A binder for this site on the polyketide cyclase from Halobacillus faces a mixed chemical problem: greasy side chains lie beside acidic ones, spread over strands, loops and a helix. Covering the greasy ones is generally favorable, but a carboxylate shut away from water needs a polar partner. Every structure and outcome here is computed, with each effect judged from a predicted interface and nothing measured in a lab.

Target sequence: MFEAKTVSVTINRPMEEVYRFVHEPMNLPAWAKSFCLSVAKKDDEWVVETEDGPATIRFVDDNSYGVLDHYVAMGEGAEILNPMRVIHNGPGCEVLFTLFRLPEVPEDHFMLDAAMVANDLQMLKETLEL

Starting minibinder, 69 residues: MENMTPAELYAEIRRLWDELQAFDAAGNKDRRERRRIARRLKRVVRRHIKVRGAFPLYLLMFIMRQANQ

Structure prediction before any mutation:
């Protein structure tokens, strides 16, 4: 069992609108700017250009439960699962991203990674609330 | 590398990443040797992700940036 940290943001937009926006990989450049320079679909894969080389991203299938889990692979590497959710909050929603600290990863590296995710979520909020 | 624990794999990642940074800081022009170090670093990272099923995304991006220079 790993230490967990859930990063979240409140977005004053309907949950379903936020879900559709995030679930569409073509929107990544608008909000996940630390990760995604550009994105294109190639042979049923979503390929993301990052400053650090190409990556692939694959969201779980469209669903009515707010599940935005996605798999990222850098180059030919194995996939990393990022657990992500959006849930109702009255007329708006909460977007949640959970990180697990691997025991061999120093706490300062873990917290830095969490801060980068928090910045992405804040950008998502700003983009959608314009 | 097949018998390395996650902790041993992460330590090897750090060692190779530091080695690559020192290689570059020294101005070493041996591109073949640099490529060898970078290739091993990428391989150990992939093995660690395979064993754990996870890795800090932004840490991974910084490592790959160095390796792909």
């Amino acid at each position: 069992m790993f230490e967990a940290k859930t990063v979240s943001v409140t977005i004053n937009r309907p949950m379903e609108e936020v879900y559709r926006f995030v679930h569409e990989p073509m929107n990544l450049p608008a909000w996940a700017k630390s990760f995604c320079l550009s994105v294109a679909k190639k042979d049923d894969e979503w390929v993301v250009e990052t400053e650090d080389g190409p990556a692939t991203i694959r969201f779980v299938d469209d669903n009515s439960y707010g599940v935005l889990d996605h798999y990222v692979a850098m180059g030919e590497g194995a996939e990393i699962l990022n657990p992500m959710r959006v849930i109702h909050n009255g007329p708006g929603c909460e977007v949640l991203f959970t990180l697990f600290r691997l025991p061999e990863v120093p706490e300062d590296h873990f917290m830095l990674d969490a801060a980068m995710v928090a910045n992405d979520l804040q950008m998502l909020k700003e983009t959608l609330e314009l | 590398m097949e018998n390395m624990t996650p902790a041993e794999l992460y330590a090897e990642i750090r060692r190779l990443w530091d080695e690559l940074q020192a290689f570059d800081a020294a101005g070493n022009k041996d591109r073949r040797e640099r490529r060898r170090i970078a290739r091993r670093l990428k391989r150990v990272v992939r093995r660690h992700i395979k064993v754990r099923g996870a890795f800090p995304l932004y840490l991974l991006m910084f490592i790959m940036r160095q390796a792909n220079q």

Each candidate makes one or more swaps in the parent sequence, the best binder design so far.

Binder Y10, in helix 1, rests against target E104, V105 and P106 and hydrogen-bonds to target H109. Binder loop residue A54 grazes target I80 and L102. If Y10L/A54R were made, would it be expected to lose grip?

Result: Yes, its predicted grip loosens greatly, and no reliable binding arrangement emerges. Losing the tyrosine or crowding a charge against greasy residues could each be responsible.

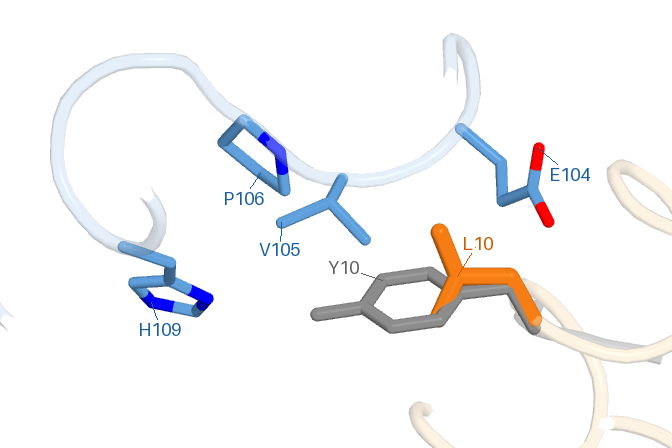
Y10L laid onto the parent pose, with the old side chain gray, the new one orange, and target E104, V105, P106 and H109 blue. Each close-up shows one of several predicted models, with close polar atoms joined by dashes; the description keeps to bonds found in a majority of the models.

Binder R65, in helix 3, forms salt bridges with target E51 and D52. Is R65D predicted to be a stronger binder?

Result: No, it is predicted to be far weaker and cannot be placed with confidence. Aspartate probably turns attraction to this acidic loop into repulsion.

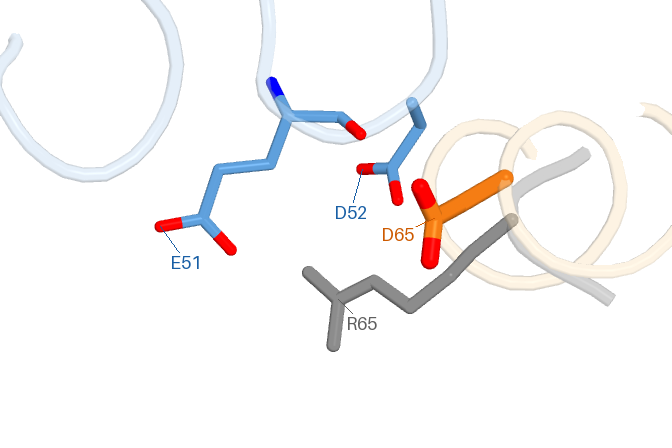
R65D laid onto the parent pose beside target E51 and D52.

In binder helix 3, L59 only brushes target H109 and D113, while M61 lies against target F35 and M74. Does L59I/M61R help or hurt?

Result: It hurts predicted binding badly, leaving no trustworthy pose. Arginine on a hydrophobic patch is the likelier culprit, although the isoleucine may contribute.

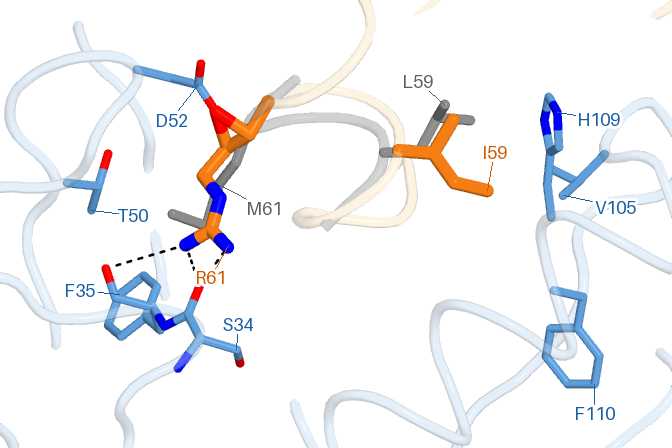
L59I/M61R with target residues including F35, T50 and H109.

Binder loop residue F55 leans on target I80, and binder N68, in helix 3, hydrogen-bonds to the backbone of target D52. Is F55L/N68S an upgrade over the parent sequence?

Result: No, it is a large predicted downgrade, with the binder's position unresolved. Both side chains shrink, so either might fall short of its partner.

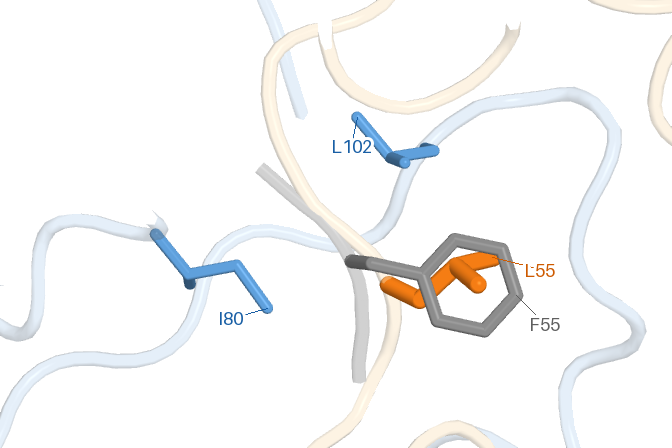
F55L laid onto the parent pose near target I80 and L102.

Binder Y10 spans target E104 through P106 and reaches target H109. Can one order Y10T without worrying about losing binding?

Result: No, predicted binding drops steeply, and no dependable complex appears. This swap isolates position 10 and suggests that a hydroxyl on a short side chain cannot replace tyrosine's reach and broad ring.

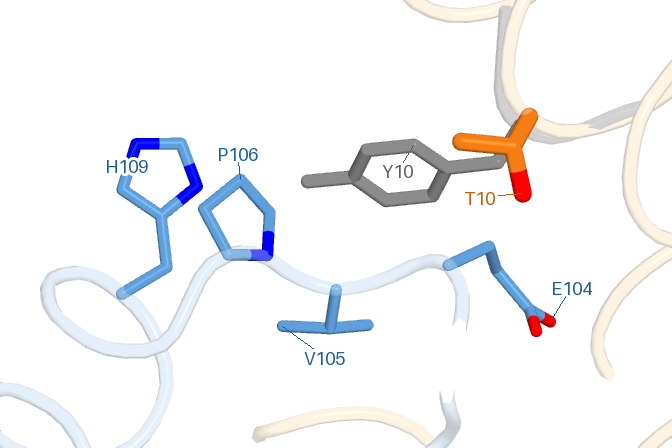
Y10T laid onto the parent pose beside target E104, V105, P106 and H109.

Binder R52, in helix 2, touches target F2 and L102 and pairs with the charge of target E104. Binder Y58, in helix 3, nestles among target S34, D113, M116 and V117, with a hydrogen bond to target D120 and another from its backbone to target D113. Is the interaction likely to be reinforced by R52Y/Y58R?

Result: No, it is predicted to be severely undermined, with no credible placement. A salt bridge and a well-surrounded ring are removed together, so their costs cannot be separated.

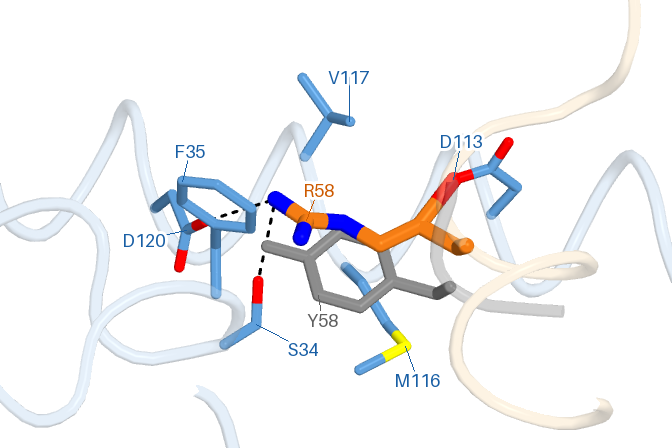
Y58R with target S34, F35, D113, M116, V117 and D120.

Binder Y58 contacts target acids D113 and D120, and its helix neighbor L60 meets target M74. If Y58D/L60I were made, would it lose grip?

Result: Yes, its computed grip loosens sharply, and its pose is uncertain. Aspartate plausibly sacrifices the ring's packing and repels the nearby acids, though L60I may share the blame.

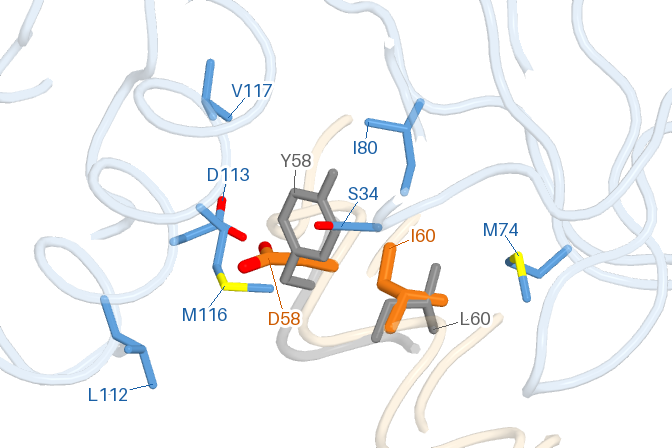
Y58D/L60I laid onto the parent pose near target S34, M74, D113 and M116.

Binder I49, in helix 2, sits against target A78 and I80. Is I49V a stronger binder in the prediction?

Result: No, it is predicted to bind about as well. Valine keeps both contacts, suggesting that isoleucine's extra carbon adds little. The starting design remains the parent sequence.

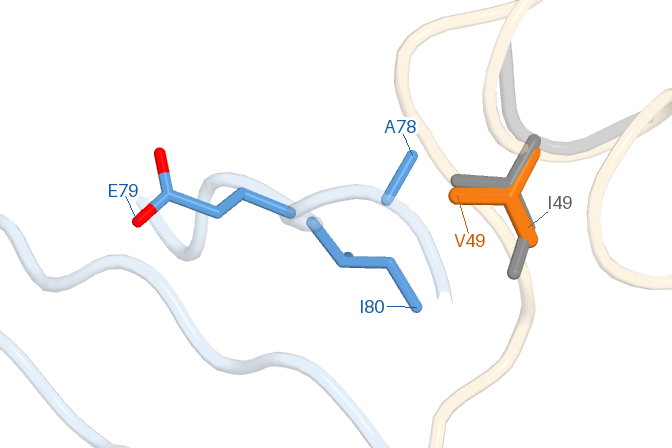
I49V beside target A78, E79 and I80.

Binder F55 touches target I80, whereas binder F62, in helix 3, has no consistent target partner. Does F55Y/F62S help or hurt?

Result: It helps predicted binding greatly and becomes the parent sequence. Y55 meets target I80 and L102, while S62 still lacks a steady contact. Binder K50, A54 and P56 gain contacts with target A78, F100 and L102, respectively. Meanwhile P56 leaves target V105 and D113, and binder Y10 loses its hydrogen bond to target H109. Tyrosine may seat the loop better, but replacing an unengaged greasy side chain could also matter.

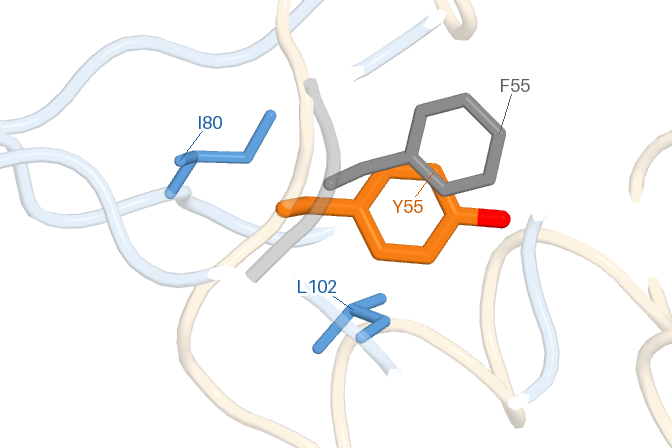
F55Y beside target I80 and L102.

Binder Y58 now lies against target S34, D113 and M116, hydrogen-bonding to the backbone of S34 and through its own backbone to D113. Binder L60 touches target M74 and I80. Is Y58R/L60I an upgrade?

Result: No, it is a major predicted downgrade. R58 keeps those hydrogen bonds, adds another to target S34, and trades target M116 for L112. I60 keeps leucine's partners, while binder K50 leaves target A78. These modest changes hardly explain the loss, though a flexible, charged side chain may fill this spot less well than a ring.

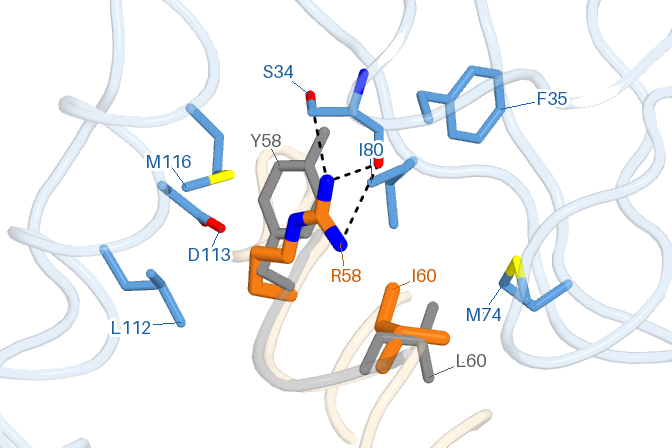
Y58R/L60I with target residues including S34, M74, I80, L112 and D113.

P56, in the binder loop, rests on target L102. Can one order P56R without worrying about losing binding?

Result: No, binding is expected to fall drastically, and no convincing pose is found. Arginine may be too bulky, or the loop may need proline's rigidity.

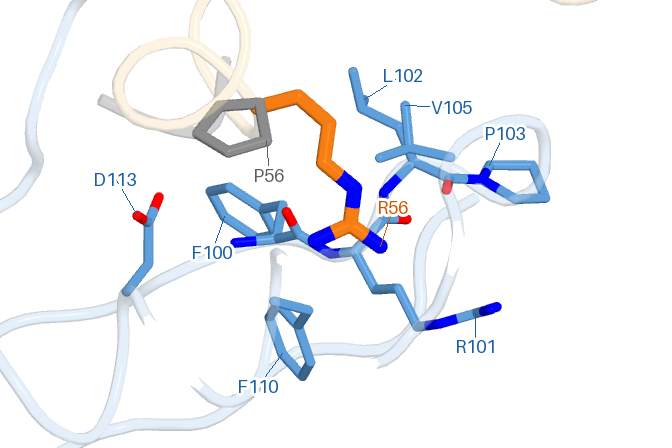
P56R laid onto the parent pose near target F100, L102, V105 and D113.

P56G changes the same binder proline beside target L102. Is the interaction likely to be reinforced?

Result: No, it is predicted to be heavily undermined, again without a reliable pose. Bulk alone cannot explain both replacements. The likelier common cause is the loss of proline's ring, which restrains the backbone and offers a compact nonpolar surface.

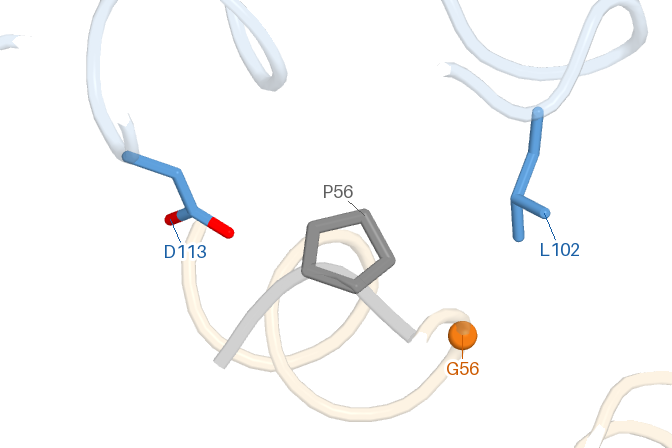
P56G laid onto the parent pose near target L102 and D113.

Binder Y55 contacts target I80 and L102, while binder N68 now only skims target D52. If Y55F/N68Y were made, would it lose grip?

Result: Yes, its modelled grip loosens greatly, even though Y68 touches target G75 and hydrogen-bonds to the backbone of target E76. F55 keeps only target I80. Binder K50, A54 and P56 lose the contacts they gained earlier, and P56 returns to target D113. This reversal with S62 still present points toward Y55 organizing the loop, although N68Y clouds the comparison.

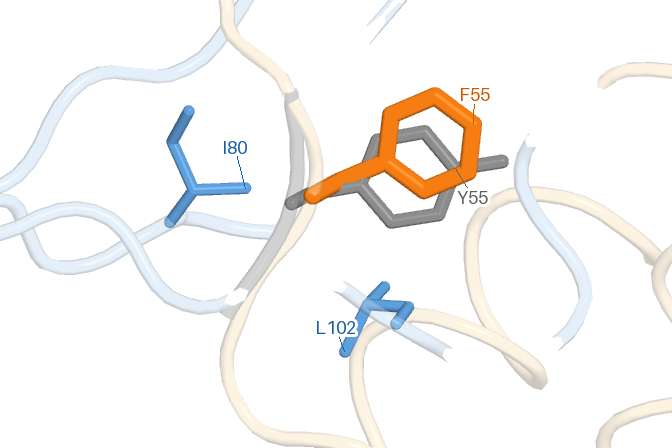
Y55F beside target I80 and L102.

Binder R14, in helix 1, touches target H109 in the starting design but has no steady partner in the parent sequence. Is R14S predicted to be a stronger binder?

Result: Yes, it is predicted to be stronger, and the swap is carried forward. S14 itself scarcely reaches target H109, but the pose shifts. Binder Y10 and W17 settle against that histidine, and Y10 regains its hydrogen bond to it. Binder I49 and K50 release target A78, and binder R52 releases target F2. The smaller side chain probably lets the aromatic residues close in.

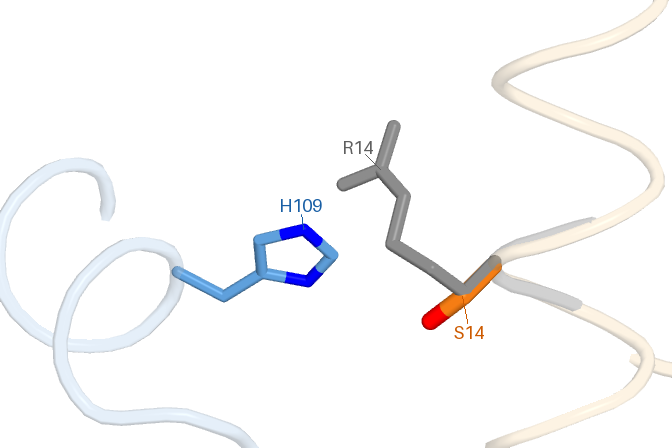
R14S near target H109, with the earlier binder laid onto the variant's pose.

Binder Y10 now covers target E104, V105, P106 and H109, hydrogen-bonding to the last. In this setting, does Y10T help or hurt?

Result: It hurts predicted binding, though less than before. T10 retains only target E104 and P106. Binder Y55 trades target M74 for L102, binder L57 leaves target V72, and binder H48 loses its hydrogen bond to target E104. Threonine again seems too short.

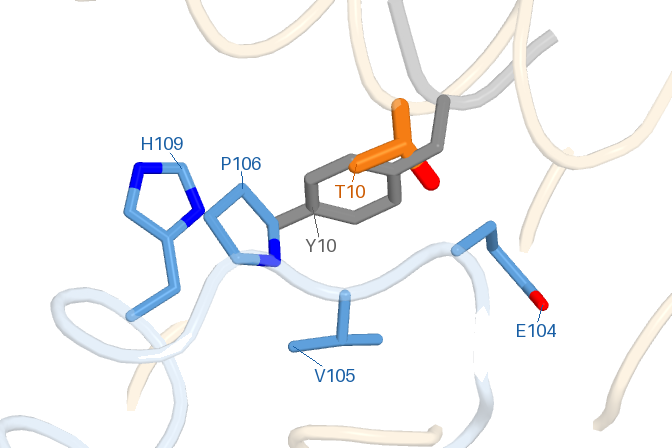
Y10T beside target E104, V105, P106 and H109.

Binder H48, in helix 2, hydrogen-bonds to target E104. Binder Y58 sits among target S34, F35, F97, D113, M116 and V117, its backbone hydrogen-bonded to D113. Is H48R/Y58H an upgrade?

Result: No, it is a steep predicted downgrade with no dependable pose. Histidine may be too small and polar for this pocket, or arginine may fit poorly at position 48.

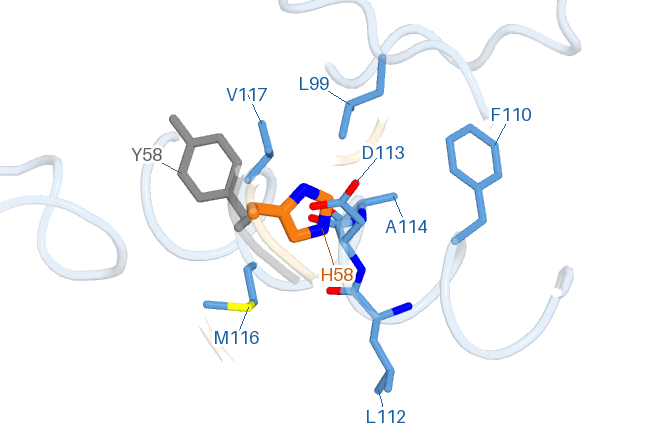
Y58H laid onto the parent pose near target L112, D113, M116 and V117.

The best design overall is F55Y/F62S/R14S, which has a confidently modelled interface and is predicted to bind far better than the start.

Final sequence: MENMTPAELYAEISRLWDELQAFDAAGNKDRRERRRIARRLKRVVRRHIKVRGAYPLYLLMSIMRQANQ

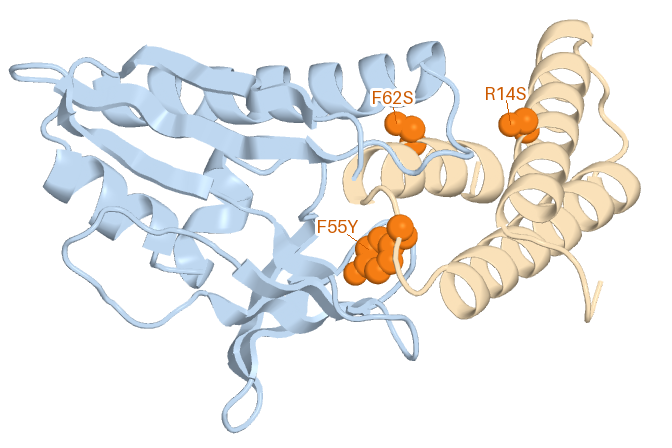
The final complex, with the target pale blue, the binder pale orange, and the F55Y, F62S and R14S side chains as orange spheres.

The predictions favor an aromatic and hydrophobic center. Tyrosine at binder position 55 lies against target M74 and I80 while hydrogen-bonding to the backbones of target V72 and A78, and proline at 56 probably shapes the loop. Binder L57, Y58 and M61 gather around target F35, while binder L59 covers target H109 and L112. The backbones of Y58 and L59 supply polar partners for target D113.

Around that center, the predictions favor binder Y10 and a small residue at 14, with binder W17 joining Y10 against target H109. The final model also pairs target acids with binder arginines: E51 with R65, D52 with R46, and E104 with R52. Of these arginines, only R65 is tested alone.

The clearest things to avoid are an acid at binder position 65, a short side chain at 10, and the loss of proline at 56. Charged residues at 58 or 61 and histidine at 58 also look unfavorable, though that evidence comes only from paired swaps.